# Side-chain replacements in a minibinder against an HNH endonuclease

The target was a NUMOD4 motif-containing HNH endonuclease from an unclassified Corynebacterium, possibly a single domain of it.

Target sequence: MAVSHISNQEVWKQIAGYEGLYEVSNRGRVRSLDRVAANGRKFKGKVLRTVTNHNGHIRVMLHKDRKPKYHWVHRLVLEAFVGPRPENYDACHNNGIPDDNRPENLRWDTRSANAKDRVLHGNHYNYEKEKCPRGHLLVQPNLKPADYKRGWRNCLACARAKNTIYSRPGLKDDFQRIADARYEAIMNR

The site spanned strands and loops, mixing basic target residues (R35, K46, R49, R66) with aromatic and nonpolar ones (Y22, F43, M61, P68, Y70). The binder was a helical protein of 67 residues.

Starting binder: QLSFDDLEGENMEEHLQQLSEMMEEYGLSDSAWDLFYFIIHNDDEEERRRYFEELMSAIREARRRRR

The predicted pose of the binder on its target:
């Protein structure tokens, strides 16, 4: 007896606070909707680019009322498909794969359960031991100030090295060495 | 000094935020914010570059009017 075929067709739901502007799907994707600009130009909606942070979690930039804001995709999925975040709960991945943002892989769970997962991990990187791709510790004072204020941990040394390379393209092959020099300068202050 | 190349690669996110803060500081119009929207969501590099140059021109004009 064939069960009704429930293809995992992608289902899109509105994002609270961004109704008519953005949607999130049961495949962990975020899209913009069709809109008309102030000058009458039509812009077709599309699946948005994402940023993967060093922990593997995925973020998107949403823009409303002249205010861009970054959102964690797994929280958007949970809020849209499961329900609003209970106070003092965190969004968690059931299988531990941080970019698997299907709602069936997500749960709201207490901060104590989240803290227990970090301890039980045993081999989870300590927050203070996390490093950028070039090997620089993601701790103060090596955190970009504007990003840190919004909860992002991005390497200040690498950002400064990129600025140097943009102004002097002949140094592009020296990126690692320049970034290491910036890191030492930052950390030895 | 934001350049168009800052809107590419792994630091694109932070540079877009820096750009938006500048736009808010100088009180840019809705048309300028539409350019920002097109820059962050458009996949065509040539169009993104053109919109970025247009947006930076609007910012420079807004800075001039503050003085």
């Amino acid at each position: 007896m064939a069960v009704s075929h429930i293809s995992n067709q992608e289902v899109w739901k509105q994002i609270a606070g961004y109704e008519g502007l953005y949607e999130v799907s049961n495949r962990g994707r975020v899209r913009s909707l069709d809109r008309v600009a102030a000058n009458g130009r039509k812009f077709k909606g599309k699946v948005l680019r994402t940023v993967t942070n060093h922990n593997g979690h995925i973020r998107v930039m949403l823009h409303k009322d002249r205010k861009p804001k970054y959102h964690w995709v797994h929280r958007l999925v949970l809020e849209a498909f499961v329900g609003p975040r209970p106070e003092n709960y965190d969004a968690c991945h059931n299988n531990g794969i941080p970019d698997d943002n299907r709602p069936e892989n997500l749960r709201w769970d207490t901060r104590s359960a989240n803290a227990k997962d970090r301890v039980l991990h045993g081999n989870h990187y300590n927050y203070e031991k996390e490093k950028c791709p070039r090997g620089h510790l993601l701790v103060q004072p090596n955190l970009k100030p504007a990003d840190y204020k919004r909860g992002w941990r991005n390497c200040l040394a690498c950002a400064r090295a990129k600025n140097t390379i943009y102004s002097r393209p002949g140094l592009k092959d020296d990126f690692q060495r320049i970034a290491d020099a910036r890191y030492e300068a930052i950390m030895n202050r | 000094q934001l350049s168009f190349d800052d809107l590419e690669g792994e630091n694109m996110e932070e540079h877009l935020q820096q750009l938006s803060e500048m736009m808010e500081e100088y009180g840019l119009s809705d048309s300028a914010w539409d350019l920002f929207y097109f820059i962050i969501h458009n996949d065509d590099e040539e169009e993104r570059r053109r919109y970025f140059e247009e947006l930076m021109s609007a910012i420079r004009e807004a800075r001039r009017r503050r003085r």

All structures and binding effects were computed, not measured, and may be mistaken. Each mutant was made from, and compared with, the best design so far, termed the incumbent.

## 1. E14D and L16F

In binder helix 1, E14 had no persistent contact and L16 grazed target M61 and Y70. The mutant complex was predicted to form about as readily, so the starting design remained the incumbent. D14 stayed unengaged and F16 packed against M61, suggesting room for a larger nonpolar group.

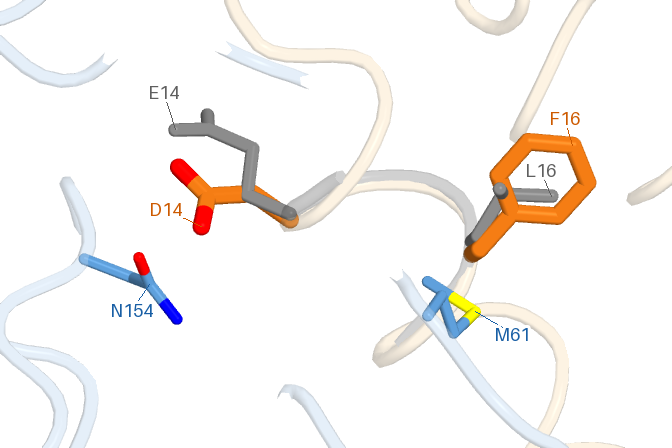
E14D and L16F near target M61 and N154, with the old binder overlaid on the new pose (old side chains gray, new orange, target residues blue). Here and below, any dashes link polar atoms that lie close in one sampled model; the text follows the consensus of the predictions, so the two can differ.

## 2. D5E and D30E

Binder loop residue D5 had no regular partner, while D30 in helix 2 formed a salt bridge with target R66. The predicted consequence was enhanced binding, and both replacements were carried forward. E5 lay against target K162, N163 and Y166, and E30 kept the bridge while reaching target A38. Either longer side chain could have helped.

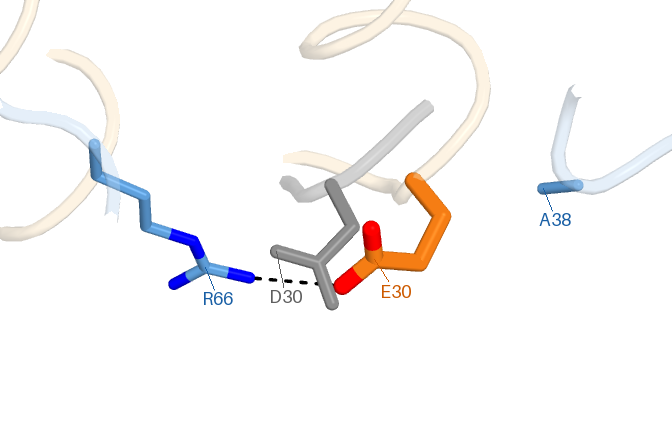
D30E with target A38 and R66.

## 3. E8K and E13D

Binder loop residue E8 brushed target R49, and E13 in helix 1 rested on target K69 and Y70. Predicted binding was severely impaired, and the mutant was discarded. K8 found no lasting partner. D13 bridged to target R59, but the binder shifted and its M12 and L16 lost packing contacts. Charge reversal near R49 or the shorter reach at position 13 may have been responsible.

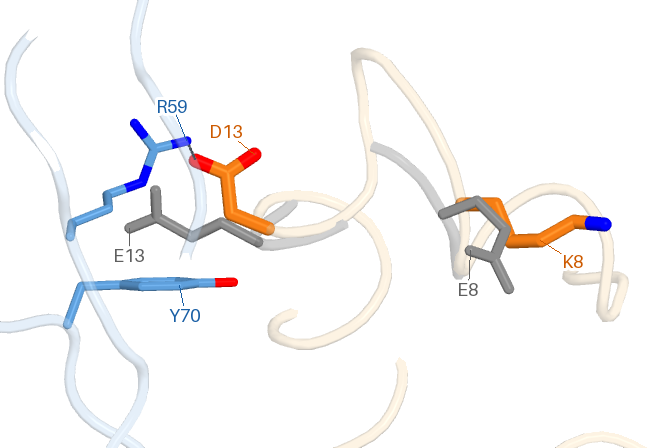
E13D and E8K with target R59 and Y70, the old binder overlaid on the new pose.

## 4. L16E and E30R

Binder L16 packed against target M61 and P68, while E30 touched target A38 and paired with R66. Modeling suggested a large loss of affinity, and the incumbent stood. No reliable pose emerged. Placing a charge on a nonpolar patch and facing one arginine with another were both plausible causes.

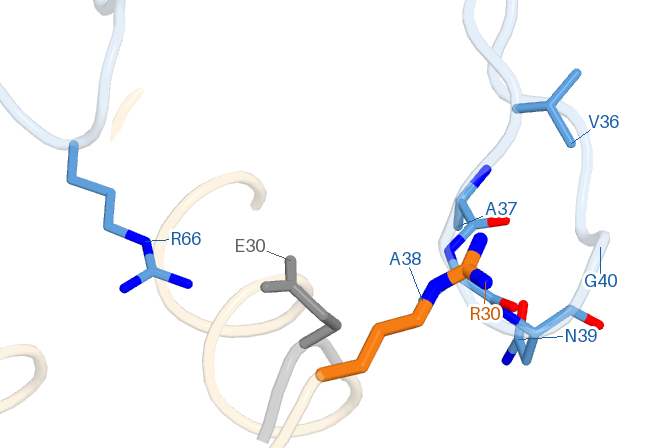
E30R overlaid on the earlier pose, with target A38, N39 and R66.

## 5. Q17M and F38Y

Q17 in binder helix 1 packed on target P68 and hydrogen-bonded to its backbone; F38 in helix 2 lay against target F43. The complex was expected to form less readily, and neither replacement was kept. M17 touched target M61 and P68 but could not supply the hydrogen bond, while Y38 still met F43. The binder moved, losing packing at its M12 and L16, perhaps because that bond had steadied helix 1.

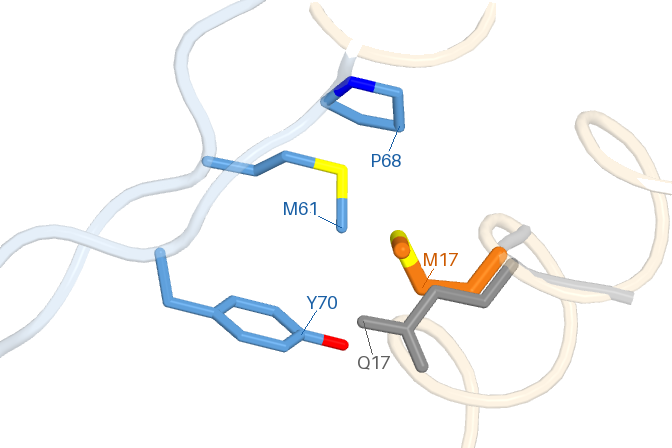
Q17M with target M61, P68 and Y70, the old binder overlaid on the new pose.

## 6. H41T and R48Q

H41 in binder helix 2 hydrogen-bonded to target Y22, packed against Y22 and L48, and made a backbone hydrogen bond with K46. Binder R48, in helix 3, sat near the like-charged target R49. A large impairment was predicted, and the incumbent was retained. T41 packed against target Y22, S32 and L48 without either hydrogen bond, and binder D43 lost its salt bridge to K46. These losses probably outweighed the new hydrogen bond from Q48 to R49.

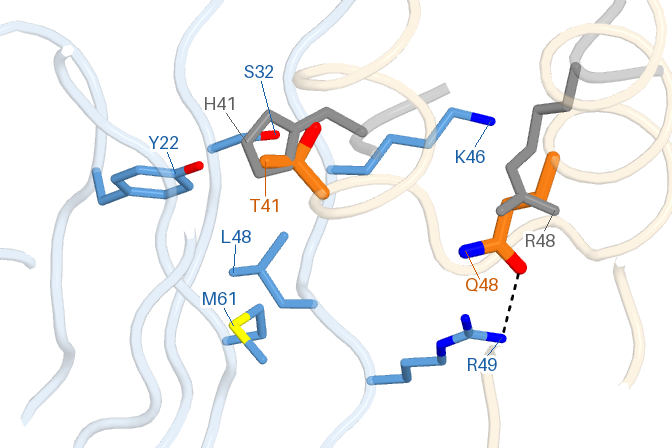
H41T and R48Q with target Y22, S32, K46, L48 and R49.

## 7. E10I and E30K

Binder loop residue E10 lay against target W152 and N154, and E30 paired with target R66. Computed binding was greatly weakened, and the mutant was set aside. It could not be placed with confidence. Both replacements removed an acid near a basic surface, and K30 may also have repelled R66.

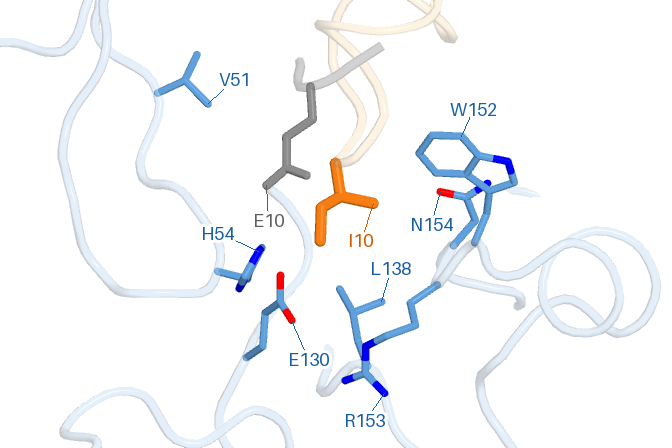
E10I with target H54, W152 and N154.

## 8. M12A and D34N

M12 in binder helix 1 touched target M61 and Y70. D34 in helix 2 bridged to target R35, packed on A37 and hydrogen-bonded to the A38 backbone. Modeling indicated a gain in affinity, and this mutant became the incumbent. A12 still touched Y70, while N34 hydrogen-bonded to target N39 and packed against F43. Binder E13 also gained a hydrogen bond to the Y70 backbone. Better seating of either helix may have repaid the lost salt bridge.

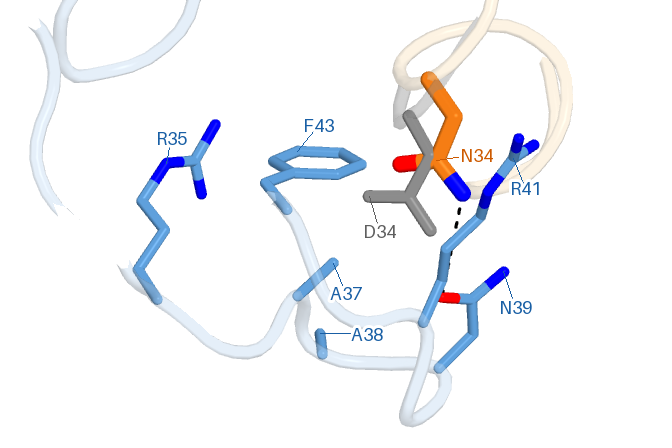
D34N with target R35, A37, A38, N39 and F43.

## 9. E10L and W33Y

Binder E10 now made a backbone hydrogen bond with target R59, and W33 in helix 2 packed against target R66. The complex was predicted to form far less readily, leaving the incumbent in place. No dependable pose was found. Losing the loop's acid, or presenting a smaller aromatic face to R66, could have been the cause.

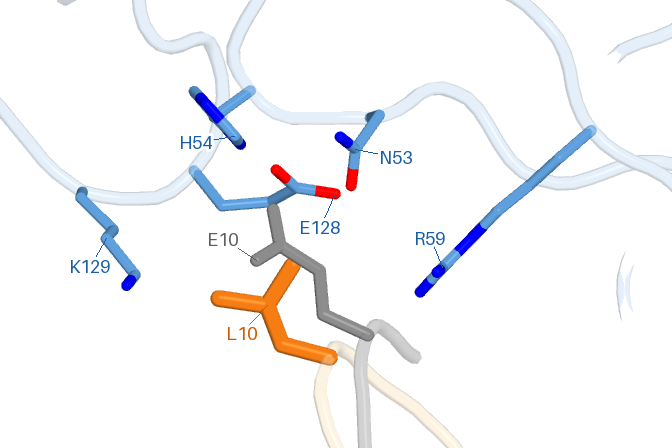
E10L with target N53, H54 and R59.

## 10. E8I and Y37K

Binder E8 formed a salt bridge with target R49, and Y37 in helix 2 rested against target R35 and F43. The modeled result was severe impairment, so both replacements were dropped. The binding geometry was left uncertain. Isoleucine could not pair with R49, and lysine would have exchanged an aromatic ring for a positive charge beside R35.

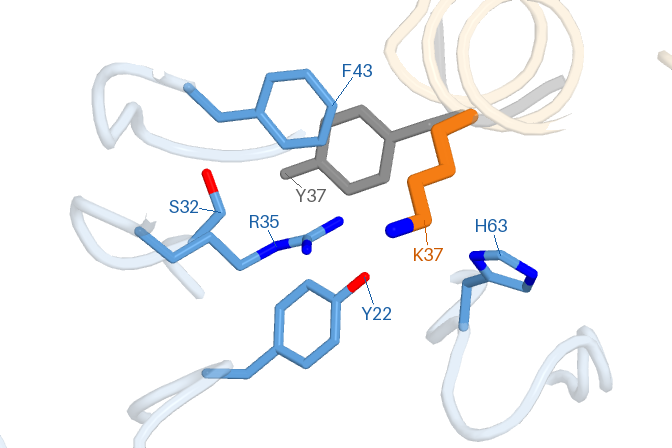
Y37K overlaid on the earlier pose, with target R35, F43 and H63.

## 11. E10L and E30R

Binder E10 had its backbone hydrogen bond with target R59, while E30 touched target A38 and N39 and bridged to R66. Predicted binding was sharply reduced, and the incumbent held. The mutant had no trustworthy pose. Each replacement had already accompanied a large predicted loss, consistent with a preference for acids, although neither was tested alone.

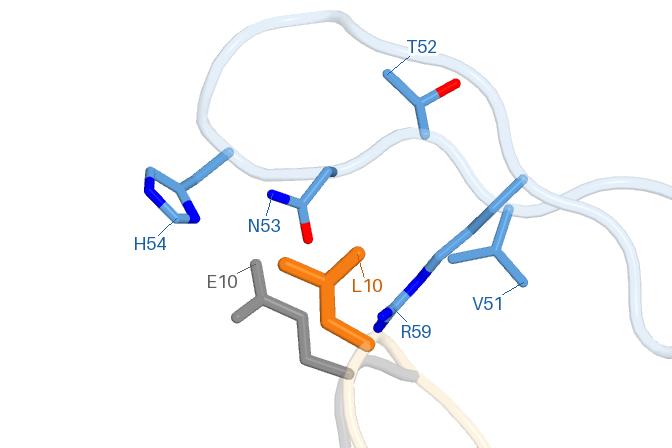
E10L overlaid on the earlier pose, with target N53, H54 and R59.

## 12. G9P and N34F

Binder loop residue G9 made a backbone hydrogen bond with target Y70, and N34 engaged target N39 and F43. Modeling suggested that much affinity was lost, and the mutant was not pursued. P9 preserved the bond and touched target R49, while F34 packed against target R35, A37 and F43 but gave up the N39 bond. The binder shifted, and its A12 and E13 lost contacts around target K69 and Y70. A stiffer loop or the bulky ring may have displaced it.

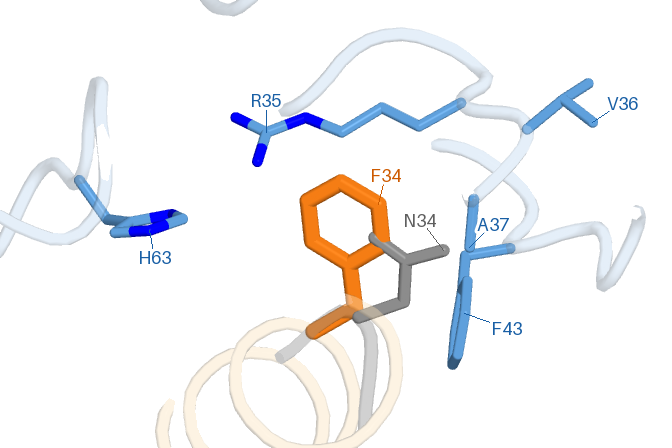
N34F with target R35, A37 and F43, the old binder overlaid on the new pose.

## 13. E13F and F38G

Binder E13 packed on target K69 and Y70 and hydrogen-bonded to the Y70 backbone; F38 touched target R41 and F43. The complex was expected to form about as readily, and the incumbent was unchanged. F13 spread across target V51, R59, V60, M61 and Y70, whereas G38 made no sustained contact. The added packing may have offset losses at position 38 and at binder A12, L16 and Q17.

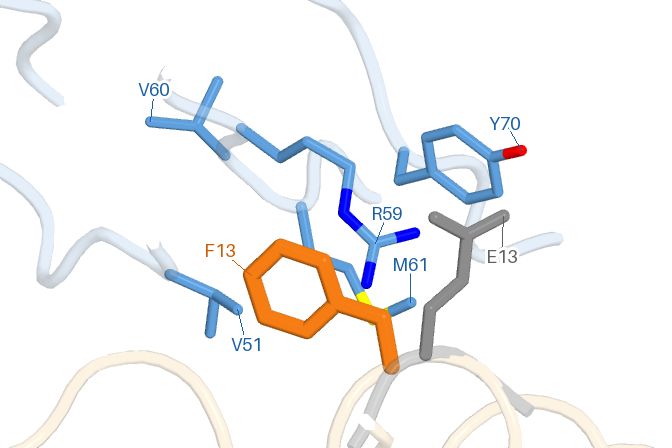
E13F with target V51, R59, V60, M61 and Y70, the old binder overlaid on the new pose.

## 14. E30D and N42L

Binder E30 contacted target A38, N39 and R66, and N42, in the loop after helix 2, only skimmed target R49. Impaired binding was predicted, and neither replacement was adopted. D30 retained the salt bridge but no longer reached N39, while L42 made a backbone hydrogen bond with R49. The shorter acid may have fitted less well, though the leucine could also have contributed.

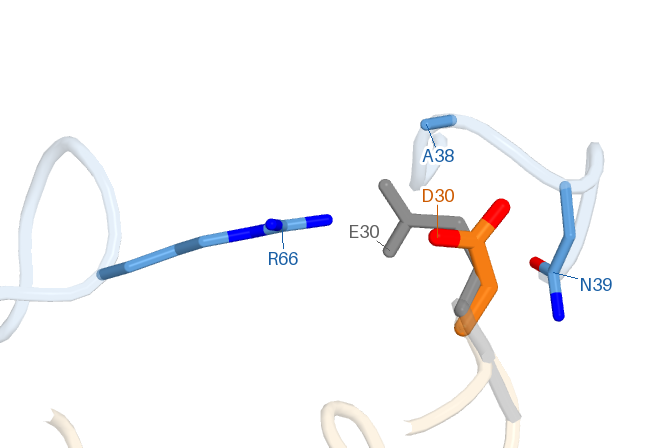
E30D with target A38, N39 and R66.

## 15. F38L and N42S

Binder F38 lay against target R41 and F43, and N42 had only marginal contact with target R49. Predicted binding was improved, and both replacements were kept. L38 still packed against F43, S42 made a backbone hydrogen bond with R49, and binder S31 gained a hydrogen bond to target N39. Since L42 had also bonded to R49, that contact alone did not explain the gain; the smaller side chains may have eased the fit.

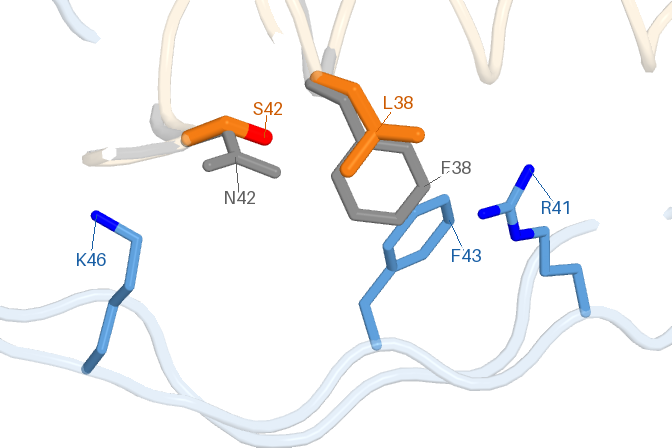
F38L and N42S with target R41, F43 and K46, the old binder overlaid on the new pose.

## Final design and target preferences

Mutant 15 was the best design, carrying D5E, M12A, D30E, D34N, F38L and N42S. Its interface was modeled with confidence, and its predicted binding far exceeded that of the starting binder.

Final binder: QLSFEDLEGENAEEHLQQLSEMMEEYGLSESAWNLFYLIIHSDDEEERRRYFEELMSAIREARRRRR

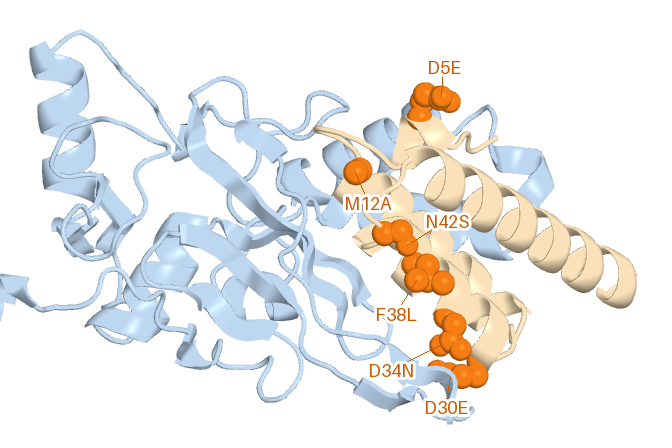
The final complex, with the target pale blue, the binder pale orange and side chains differing from the start as orange spheres.

Because replacements came in pairs, the preferences at single positions remained inferences. The predictions favored acids facing the target's basic residues: binder E8 at R49, E30 at R66 and D43 at K46. They also favored keeping binder E10, although its partners varied between models.

Binder helix 2 carried much of the interface. It presented W33 to target R66, F36 and I40 to the region around H63, and Y37 to R35 and F43, while H41 both packed against and hydrogen-bonded to Y22. The best model had a neutral amide at binder position 34, leucine at 38 and serine at 42. In helix 1, the predictions favored a nonpolar residue at 16 against target M61 and P68, and glutamine at 17 for the P68 backbone, with alanine sufficient at 12.

The models argued against positive charge at binder positions 8, 30 and 37, an acid at 16, and aliphatic residues at 8 and 10. Extra bulk or a new salt bridge was no assurance of stronger predicted binding, particularly when helix 1 lost its packing around target P68 and Y70.